Engineer: The target is Coenzyme PQQ synthesis D from Desulfovibrionaceae, possibly just one domain of it: MKLFKKKTKIAAPADRHAALAFVPVIPEGIRQSHETGGCVRLHYAAAPGRLAALVRGAAPVPRTLELDELGTAVWMLIDGRRPVSGIAQALAQRYKLHQSEAELSVSAFLRQLGRRGLIVLREP

The starting binder is a nanobody: QVQLQESGGGLVQAGGSLRLSCAASGSTSGIWIYTWYRQAPGKQREWVATMIDGIGKEYASSVEGRFTLSRDNAKNTVYLQMNSLKPEDTAVYYCNLRIGGRDYWGQGTQVTVSS

A model of the two together, with the target as the first chain:
């Protein structure tokens, strides 16, 4: 499929600081709800496995991701304007973490969301 | 190398409960992603639930509200509490653990729900 987009970063220098400048964006159509504890549930559709999609023409499979407290805090900081480094800074201040620890945790979290189609990363 | 041992399967009547365990042996660190799959006779393997360390849990719609993931960090063990079991939950349940791009699989545990 020639319209299929690569997940490889377009600006691919080995500079870790360049990766922190990307801005996470929540795609339109992502549905979310809140549990009675304030934690967020994200409703999305997972693509079928590659072979299953080709063989059976399967519809996407509905899934719900129940974020824990930390995951919810990161999610609520995704505003389409704030870069990864800014999200990490806010989290570091809130939970009294070293900036580098927050950057690693936020980056890992965003990667998991990206794999699920719950965010995309936009170049600054 | 990490090895996984599933346990807790068995025969139970509809409406009953079972708790499956996925115990990891070995000393490993990093982000652990535990996934339960199940496979009934004559059917394709089906994703059931995933626990992502430090992020959250996700469930297939067919088990949401009935199945619950939990973890005992001291024992490197993830549990799948299965309540309100139905005959259609009958399957061999497999645990997968993904660490650093590597996958580890258990041998599976049989769950049979009689009507």
């Amino acid at each position: 499929m020639k319209l299929f987009k690569k997940k490889t970063k377009i600006a691919a220098p080995a500079d870790r600081h360049a990766a922190l400048a990307f801005v996470p964006v929540i795609p339109e159509g992502i549905r979310q709800s809140h549990e009675t504890g304030g934690c967020v549930r994200l409703h999305y559709a997972a693509a079928p496995g590659r072979l299953a999609a080709l063989v059976r023409g399967a519809a996407p499979v509905p899934r719900t991701l129940e974020l824990d407290e930390l995951g919810t805090a990161v999610w609520m900081l995704i505003d389409g304007r704030r870069p990864v480094s800014g999200i990490a800074q806010a989290l570091a201040q809130r939970y009294k973490l070293h900036q580098s620890e927050a950057e690693l945790s936020v980056s890992a979290f965003l990667r998991q969301l990206g794999r699920r189609g719950l965010i995309v990363l936009r170049e600054p | 190398q990490v090895q996984l041992q599933e346990s807790g399967g068995g025969l139970v009547q509809a409406g009953g409960s079972l708790r499956l365990s996925c115990a990891a042996s070995g000393s490993t660190s990093g982000i652990w992603i535990y996934t339960w799959y199940r496979q009934a006779p004559g059917k394709q393997r089906e994703w059931v639930a995933t626990m992502i360390d430090g992020i959250g849990k996700e469930y297939a719609s067919s088990v949401e509200g009935r199945f619950t993931l939990s973890r005992d960090n001291a024992k490197n063990t993830v549990y799948l509490q299965m309540n309100s079991l139905k005959p259609e939950d009958t399957a061999v349940y497999y645990c997968n653990l993904r660490i650093g791009g590597r996958d580890y699989w258990g041998q599976g545990t049989q769950v049979t729900v009689s009507s």

How does it sit?

Analyst: Every structure and binding effect here is computed, not measured. Numbering runs sequentially along each chain, without an antibody scheme. In CDR2, Ile55 and Lys57 form backbone hydrogen bonds with target Asp68 and Glu66, and Ile55 lies against target Phe109 and Gln112. Binder Glu58 forms a salt bridge with target Arg116. Elsewhere, binder Ile31 meets target Ala108, while framework Trp47 and Glu64 engage target Arg63 and Arg41.

Engineer: The opening trial combines Gly54Asp and Lys57Arg. What happens?

Analyst: Gly54 grazes target Asp68 and Leu70, and Lys57 holds Glu66 by the backbone. The pair is predicted to be advantageous and becomes the incumbent, the best design so far. The binder shifts, and Arg57 adds a salt bridge to target Asp68. Binder Ile55 gains target Gly71 but loses a hydrogen bond to Asp68. The bridge may help, though neither mutation is isolated.

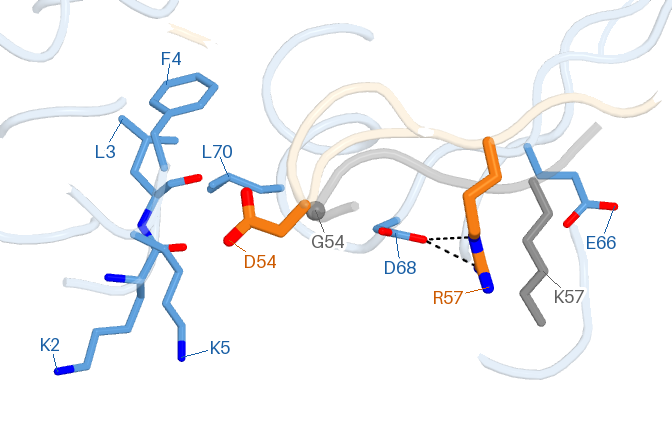
Lys57Arg and Gly54Asp near target Glu66, Asp68 and Leu70, with old side chains gray, new ones orange and target residues blue. These views use one predicted model apiece and draw its polar contacts as dashes; a bond that most other predictions lack is treated as absent in the text.

Engineer: What about Ser27Ile with Tyr59Ser?

Analyst: Ser27 brushes target Thr8, and Tyr59 brushes Thr64 and Glu66. Together the mutations are predicted to be very damaging. No reliable binding arrangement emerges, and such light contacts don't explain why.

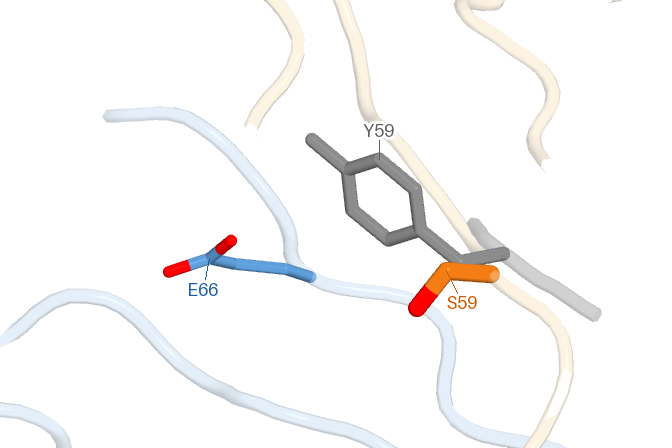
Tyr59Ser beside target Glu66.

Engineer: And Ile52Leu?

Analyst: Ile52 lightly meets target Leu65, Phe109, Gln112 and Arg116. Leucine is predicted to be tolerated, with no real change, so the incumbent stays. It rests against Leu65 and Gln112, probably fitting because its size and hydrophobicity match isoleucine's.

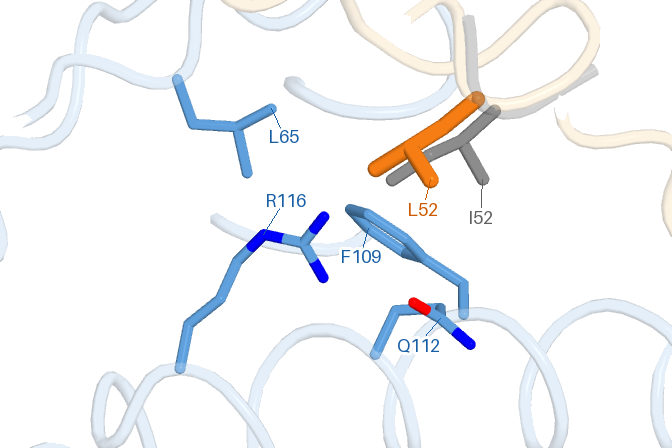
Ile52Leu among target Leu65, Phe109, Gln112 and Arg116.

Engineer: How does Gly56Arg fare?

Analyst: Gly56 skims the target from Leu65 to Asp68. Arginine is predicted to be severely damaging. The binder docks differently, with Arg56 against target Met76 and hydrogen-bonded to its backbone. The original site probably lacks room for a long side chain.

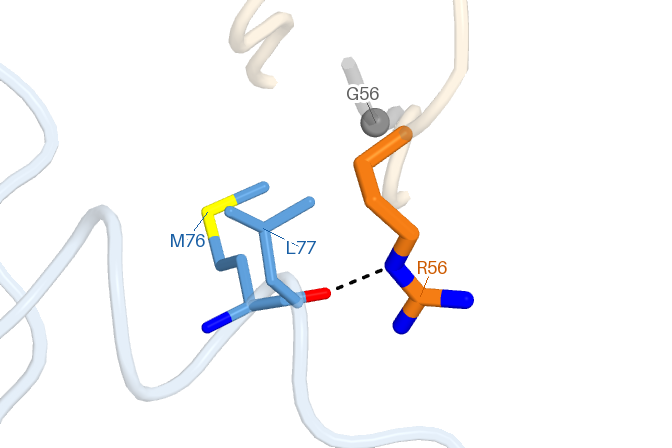
Gly56Arg with target Met76 and Leu77.

Engineer: Suppose Thr50Ser comes with Tyr59Trp.

Analyst: Thr50 just reaches target Arg116, while Tyr59 grazes Thr64 and Glu66. This trial is predicted to be damaging. Ser50 has no lasting contact, while Trp59 lies against target Arg41, Thr64 and Glu66 and makes a backbone bond with Thr64. The binder shifts: Arg57 swaps its bridge from target Asp68 to Glu66, and Ile33 and Ile55 lose target Gln112 and Gly71, respectively. Those losses may outweigh the local gain.

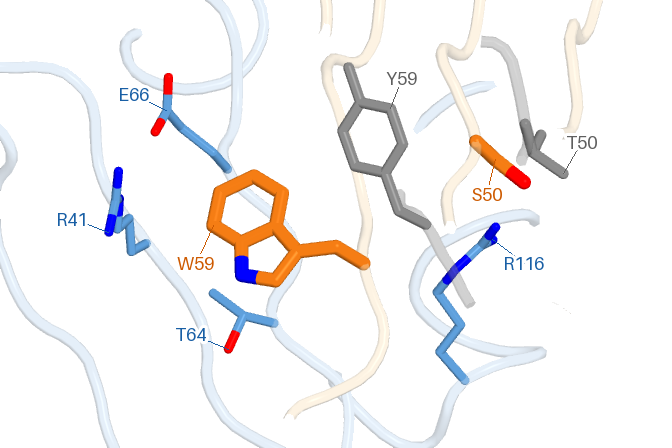
Tyr59Trp and Thr50Ser with target Arg41, Thr64, Glu66 and Arg116.

Engineer: What of Asp53His with Arg57Lys?

Analyst: Asp53 has no consistent partner, while Arg57 holds target Glu66 and bridges to Asp68. The combination is predicted to be highly damaging, leaving no dependable complex. Lysine is compatible with the starting arrangement, so its return may not be the whole cause.

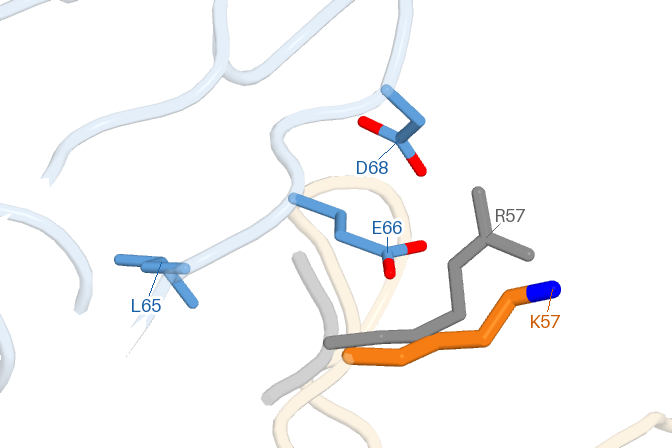
Arg57Lys near target Leu65, Glu66 and Asp68.

Engineer: Take Ser27Met and Thr50Lys.

Analyst: The old residues only brush target Thr8 and Arg116, respectively. The pair is predicted to be badly damaging, and the binder cannot be placed with confidence. Lysine might repel Arg116, but the mutations aren't separated.

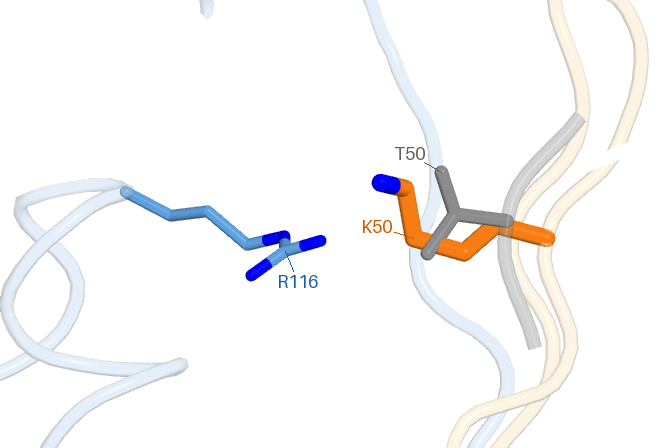
Thr50Lys beside target Arg116.

Engineer: What does Glu58Ile do?

Analyst: Glu58 hydrogen-bonds to target Tyr44, rests on Leu65 and bridges to Arg116. Replacing it is predicted to be damaging. The binder adopts another orientation, with Ile58 on target Met76. A hydrocarbon side chain cannot supply those polar bonds, which likely anchor the original arrangement.

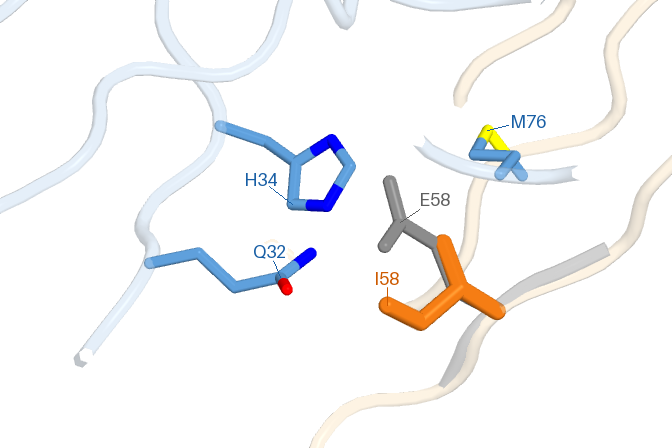
Glu58Ile with target Gln32, His34 and Met76.

Engineer: How about Gly30Asp with Ile52Thr?

Analyst: Gly30 makes no regular contact, and Ile52 grazes target Leu65, Phe109, Gln112 and Arg116. These mutations are predicted to be strongly damaging. The binder docks another way, with Thr52 on target Ala73 and Met76, and Asp30 skimming Tyr95. Smaller, polar threonine may suit the original patch poorly, though Asp30 could contribute.

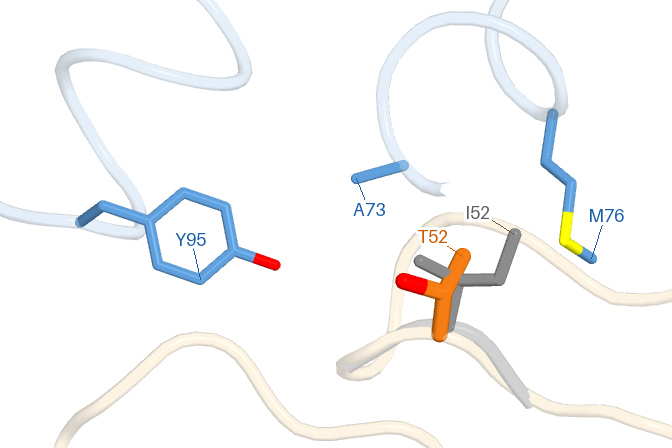
Ile52Thr with target Ala73, Met76 and Tyr95.

Engineer: And Ile52Tyr alone?

Analyst: It replaces the same light contacts around target Leu65 and Phe109. Tyrosine is predicted to be very damaging, with no credible docking. Since leucine fits, the space probably suits a medium aliphatic side chain but not a bulky ring.

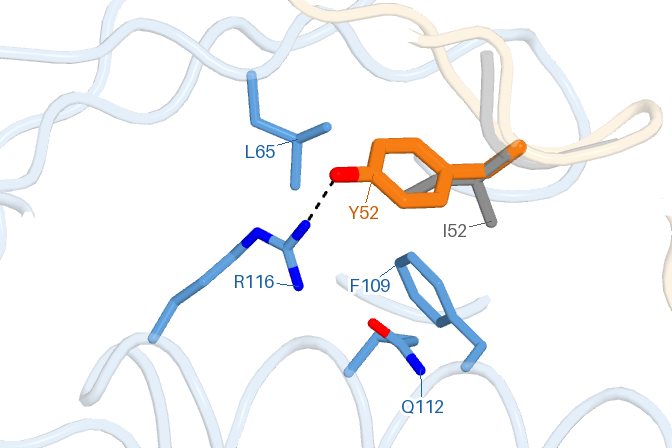
Ile52Tyr among target Leu65, Phe109, Gln112 and Arg116.

Engineer: In CDR3, what about Arg98Glu?

Analyst: Arg98 sits near the likewise positive target Arg115. Reversing the charge is predicted to be advantageous, and this variant becomes the incumbent. The binder adjusts its position and Glu98 forms a salt bridge with Arg115, so attraction apparently replaces repulsion.

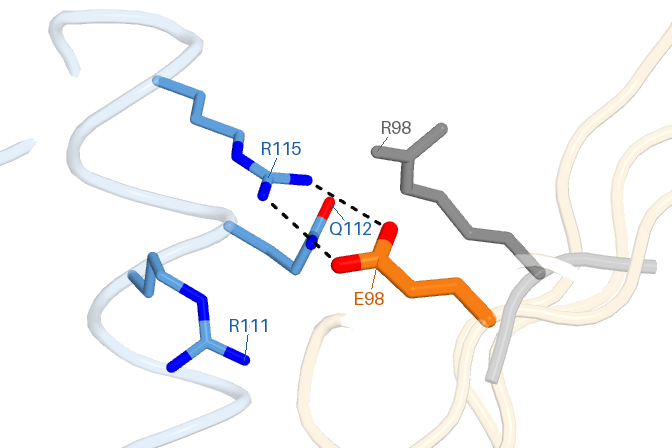
Arg98Glu near target Arg111, Gln112 and Arg115.

Engineer: What comes of Ile31Gly?

Analyst: Ile31 lies against target Ala108 and Phe109. Removing its side chain is predicted to be tolerated, neither gaining nor losing, and the incumbent stands. Gly31 only skims target Leu104, Ser105 and Ala108, suggesting that the lost packing matters little.

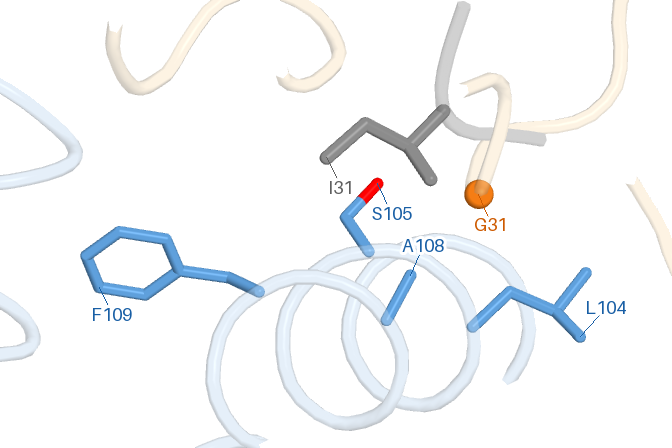
Ile31Gly by target Leu104, Ser105, Ala108 and Phe109.

Engineer: And Glu58Leu?

Analyst: Glu58 still engages target Tyr44, Leu65 and Arg116. Leucine there is predicted to be severely damaging, giving no trustworthy complex. Like isoleucine, it lacks the carboxylate that this site appears to need.

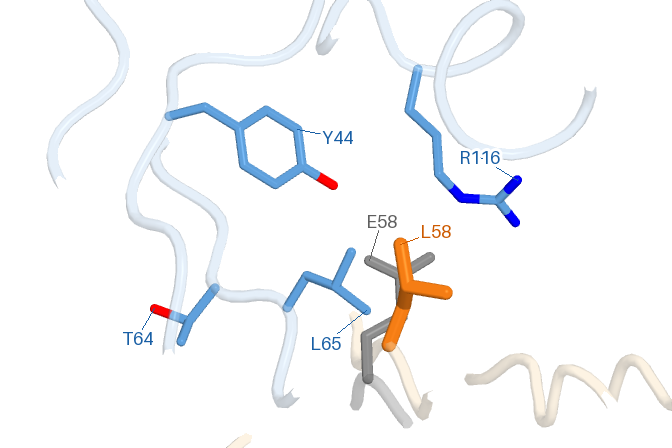
Glu58Leu with target Tyr44, Thr64, Leu65 and Arg116.

Engineer: How does Ile31Val compare?

Analyst: Ile31 again starts against target Ala108 and Phe109. Valine is predicted to be tolerated, essentially level with the incumbent, which stays. Val31 contacts target Ser105 and Ala108, and binder Glu58 adds packing against target Arg116. Size seems to matter little at position 31.

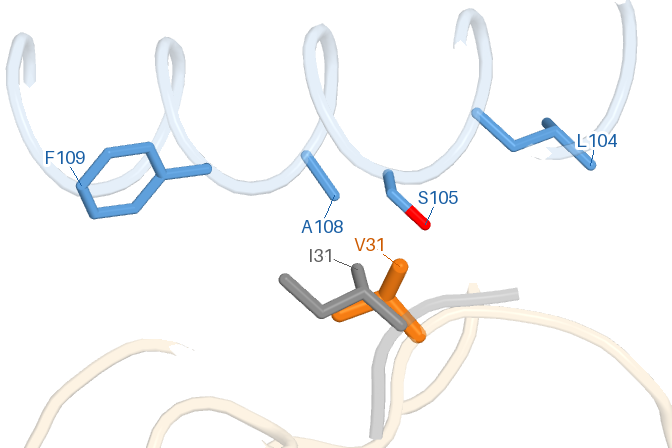
Ile31Val by target Leu104, Ser105, Ala108 and Phe109.

Engineer: Consider Gly56Arg together with Glu58Asp.

Analyst: Gly56 runs alongside target Leu65 to Asp68, and Glu58 holds Tyr44, Leu65 and Arg116. This trial is predicted to be highly damaging, with no convincing placement. Arg56 alone could account for that, so whether the shorter acid works remains open.

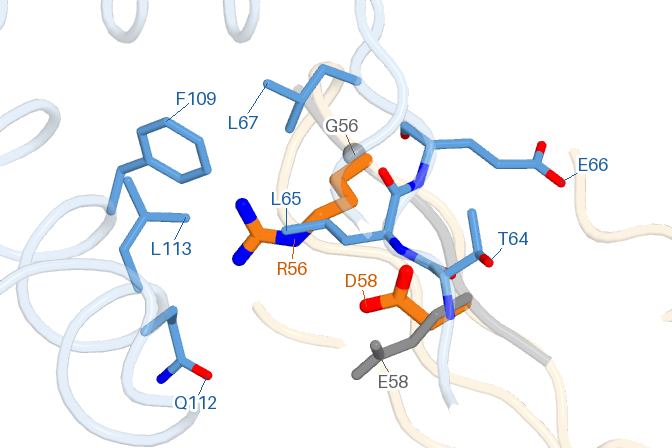
Gly56Arg and Glu58Asp near target Leu65, Glu66, Phe109 and Gln112.

Engineer: What about Ile33Asp?

Analyst: Ile33 rests against target Gln112. Aspartate is predicted to be greatly damaging. Yet it bridges to target Arg115 and Arg116, while binder Tyr37, Glu58 and Glu98 gain target Leu51, Arg63 and Arg50, respectively. The contacts don't explain the loss, though removing water from a charged group can cost more than salt bridges repay.

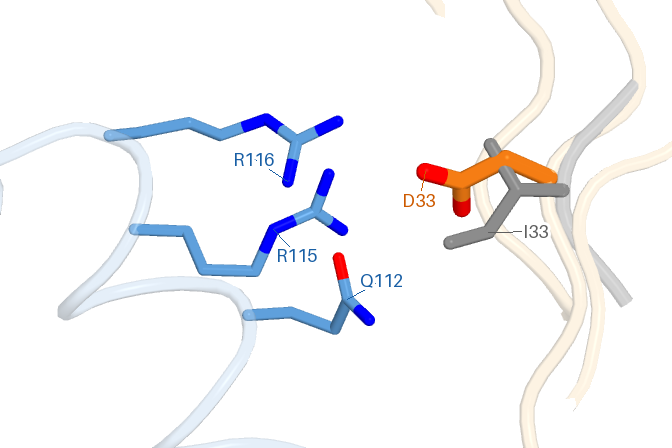
Ile33Asp with target Gln112, Arg115 and Arg116.

Engineer: And Ile55Phe?

Analyst: Ile55 makes a backbone bond with target Asp68 and contacts Leu70, Gly71 and Phe109. Phenylalanine is predicted to be strongly advantageous, making this the incumbent. It keeps all of those and also reaches target Val74 and Ser105. The ring probably fills this largely hydrophobic space between helices more completely.

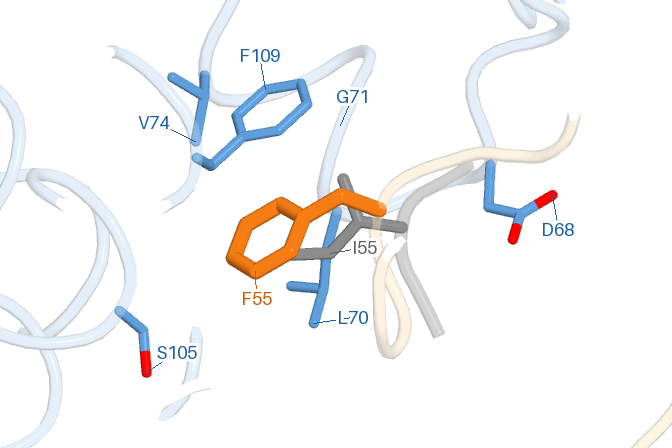
Ile55Phe among target Asp68, Leu70, Gly71, Val74, Ser105 and Phe109.

Engineer: What happens with Asp54Asn and Phe55Ile?

Analyst: Asp54 brushes target Asp68, Leu70 and Gly71, while Phe55 spans the space from Leu70 to Phe109. The pair is predicted to be very damaging. Asn54 stays peripheral. Ile55 keeps the backbone bond but loses target Leu70, Val74 and Ser105, and binder Ile31 also loses Ser105. Given the preceding trial, the missing ring is the likelier cause.

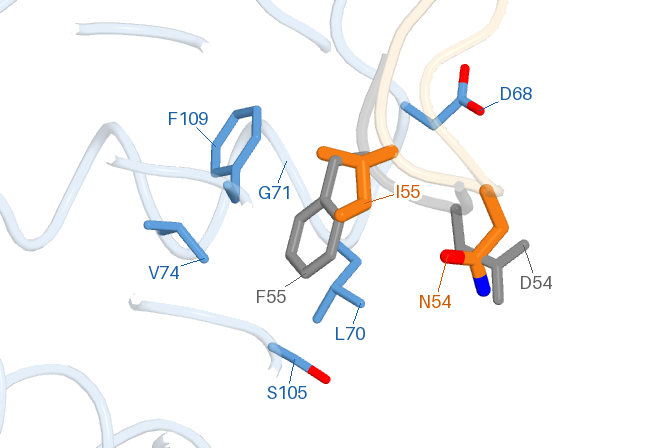
Phe55Ile and Asp54Asn near target Asp68, Leu70, Val74 and Phe109.

Engineer: And Gly56Arg with Tyr59Leu?

Analyst: Gly56 skims target Leu65 to Asp68, and Tyr59 lies on Glu66. Together they are predicted to be severely damaging, and no reliable arrangement appears. Crowding by Arg56 could again suffice, leaving leucine's effect unknown.

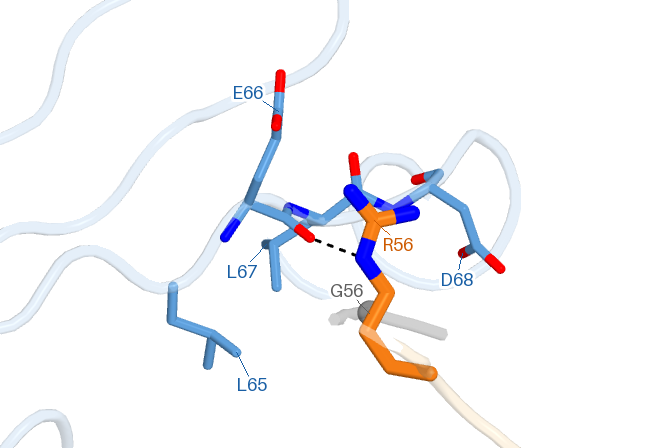
Gly56Arg beside target Leu65, Glu66, Leu67 and Asp68.

Engineer: Which design is best overall?

Analyst: The one carrying Gly54Asp, Lys57Arg, Ile55Phe and Arg98Glu. It is predicted to bind far better than the start, with a confidently modelled interface: QVQLQESGGGLVQAGGSLRLSCAASGSTSGIWIYTWYRQAPGKQREWVATMIDDFGREYASSVEGRFTLSRDNAKNTVYLQMNSLKPEDTAVYYCNLEIGGRDYWGQGTQVTVSS

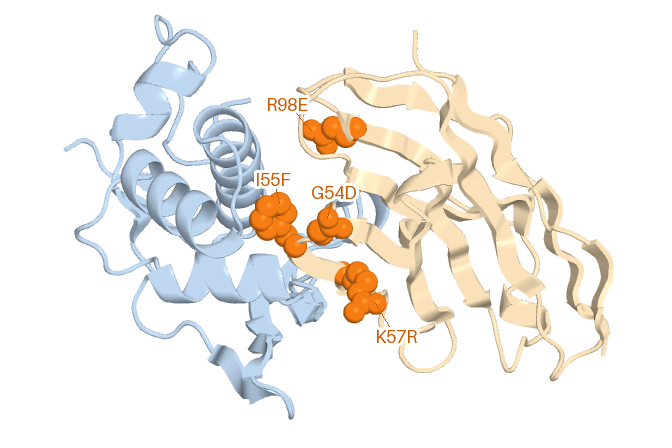
The whole final complex, with the target pale blue, the binder pale orange and side chains that differ from the start as orange spheres.

Engineer: So what does this target want from a binder?

Analyst: The predictions favor a CDR2 whose backbone pairs with target Glu66 and Asp68, with phenylalanine at binder position 55 nestled among target Leu70, Val74 and Phe109. They favor complementary charges: Glu58 facing target Arg116 and Tyr44, Glu98 facing target Arg115 and, less certainly, Arg57 facing target Asp68. Binder position 56 is best left as glycine, 52 as isoleucine or leucine, and 33 as isoleucine, while 31 accepts smaller residues. They disfavor arginine at 56 or 98, tyrosine at 52, aliphatic residues at 58, and aspartate at 33, even with target arginines within reach.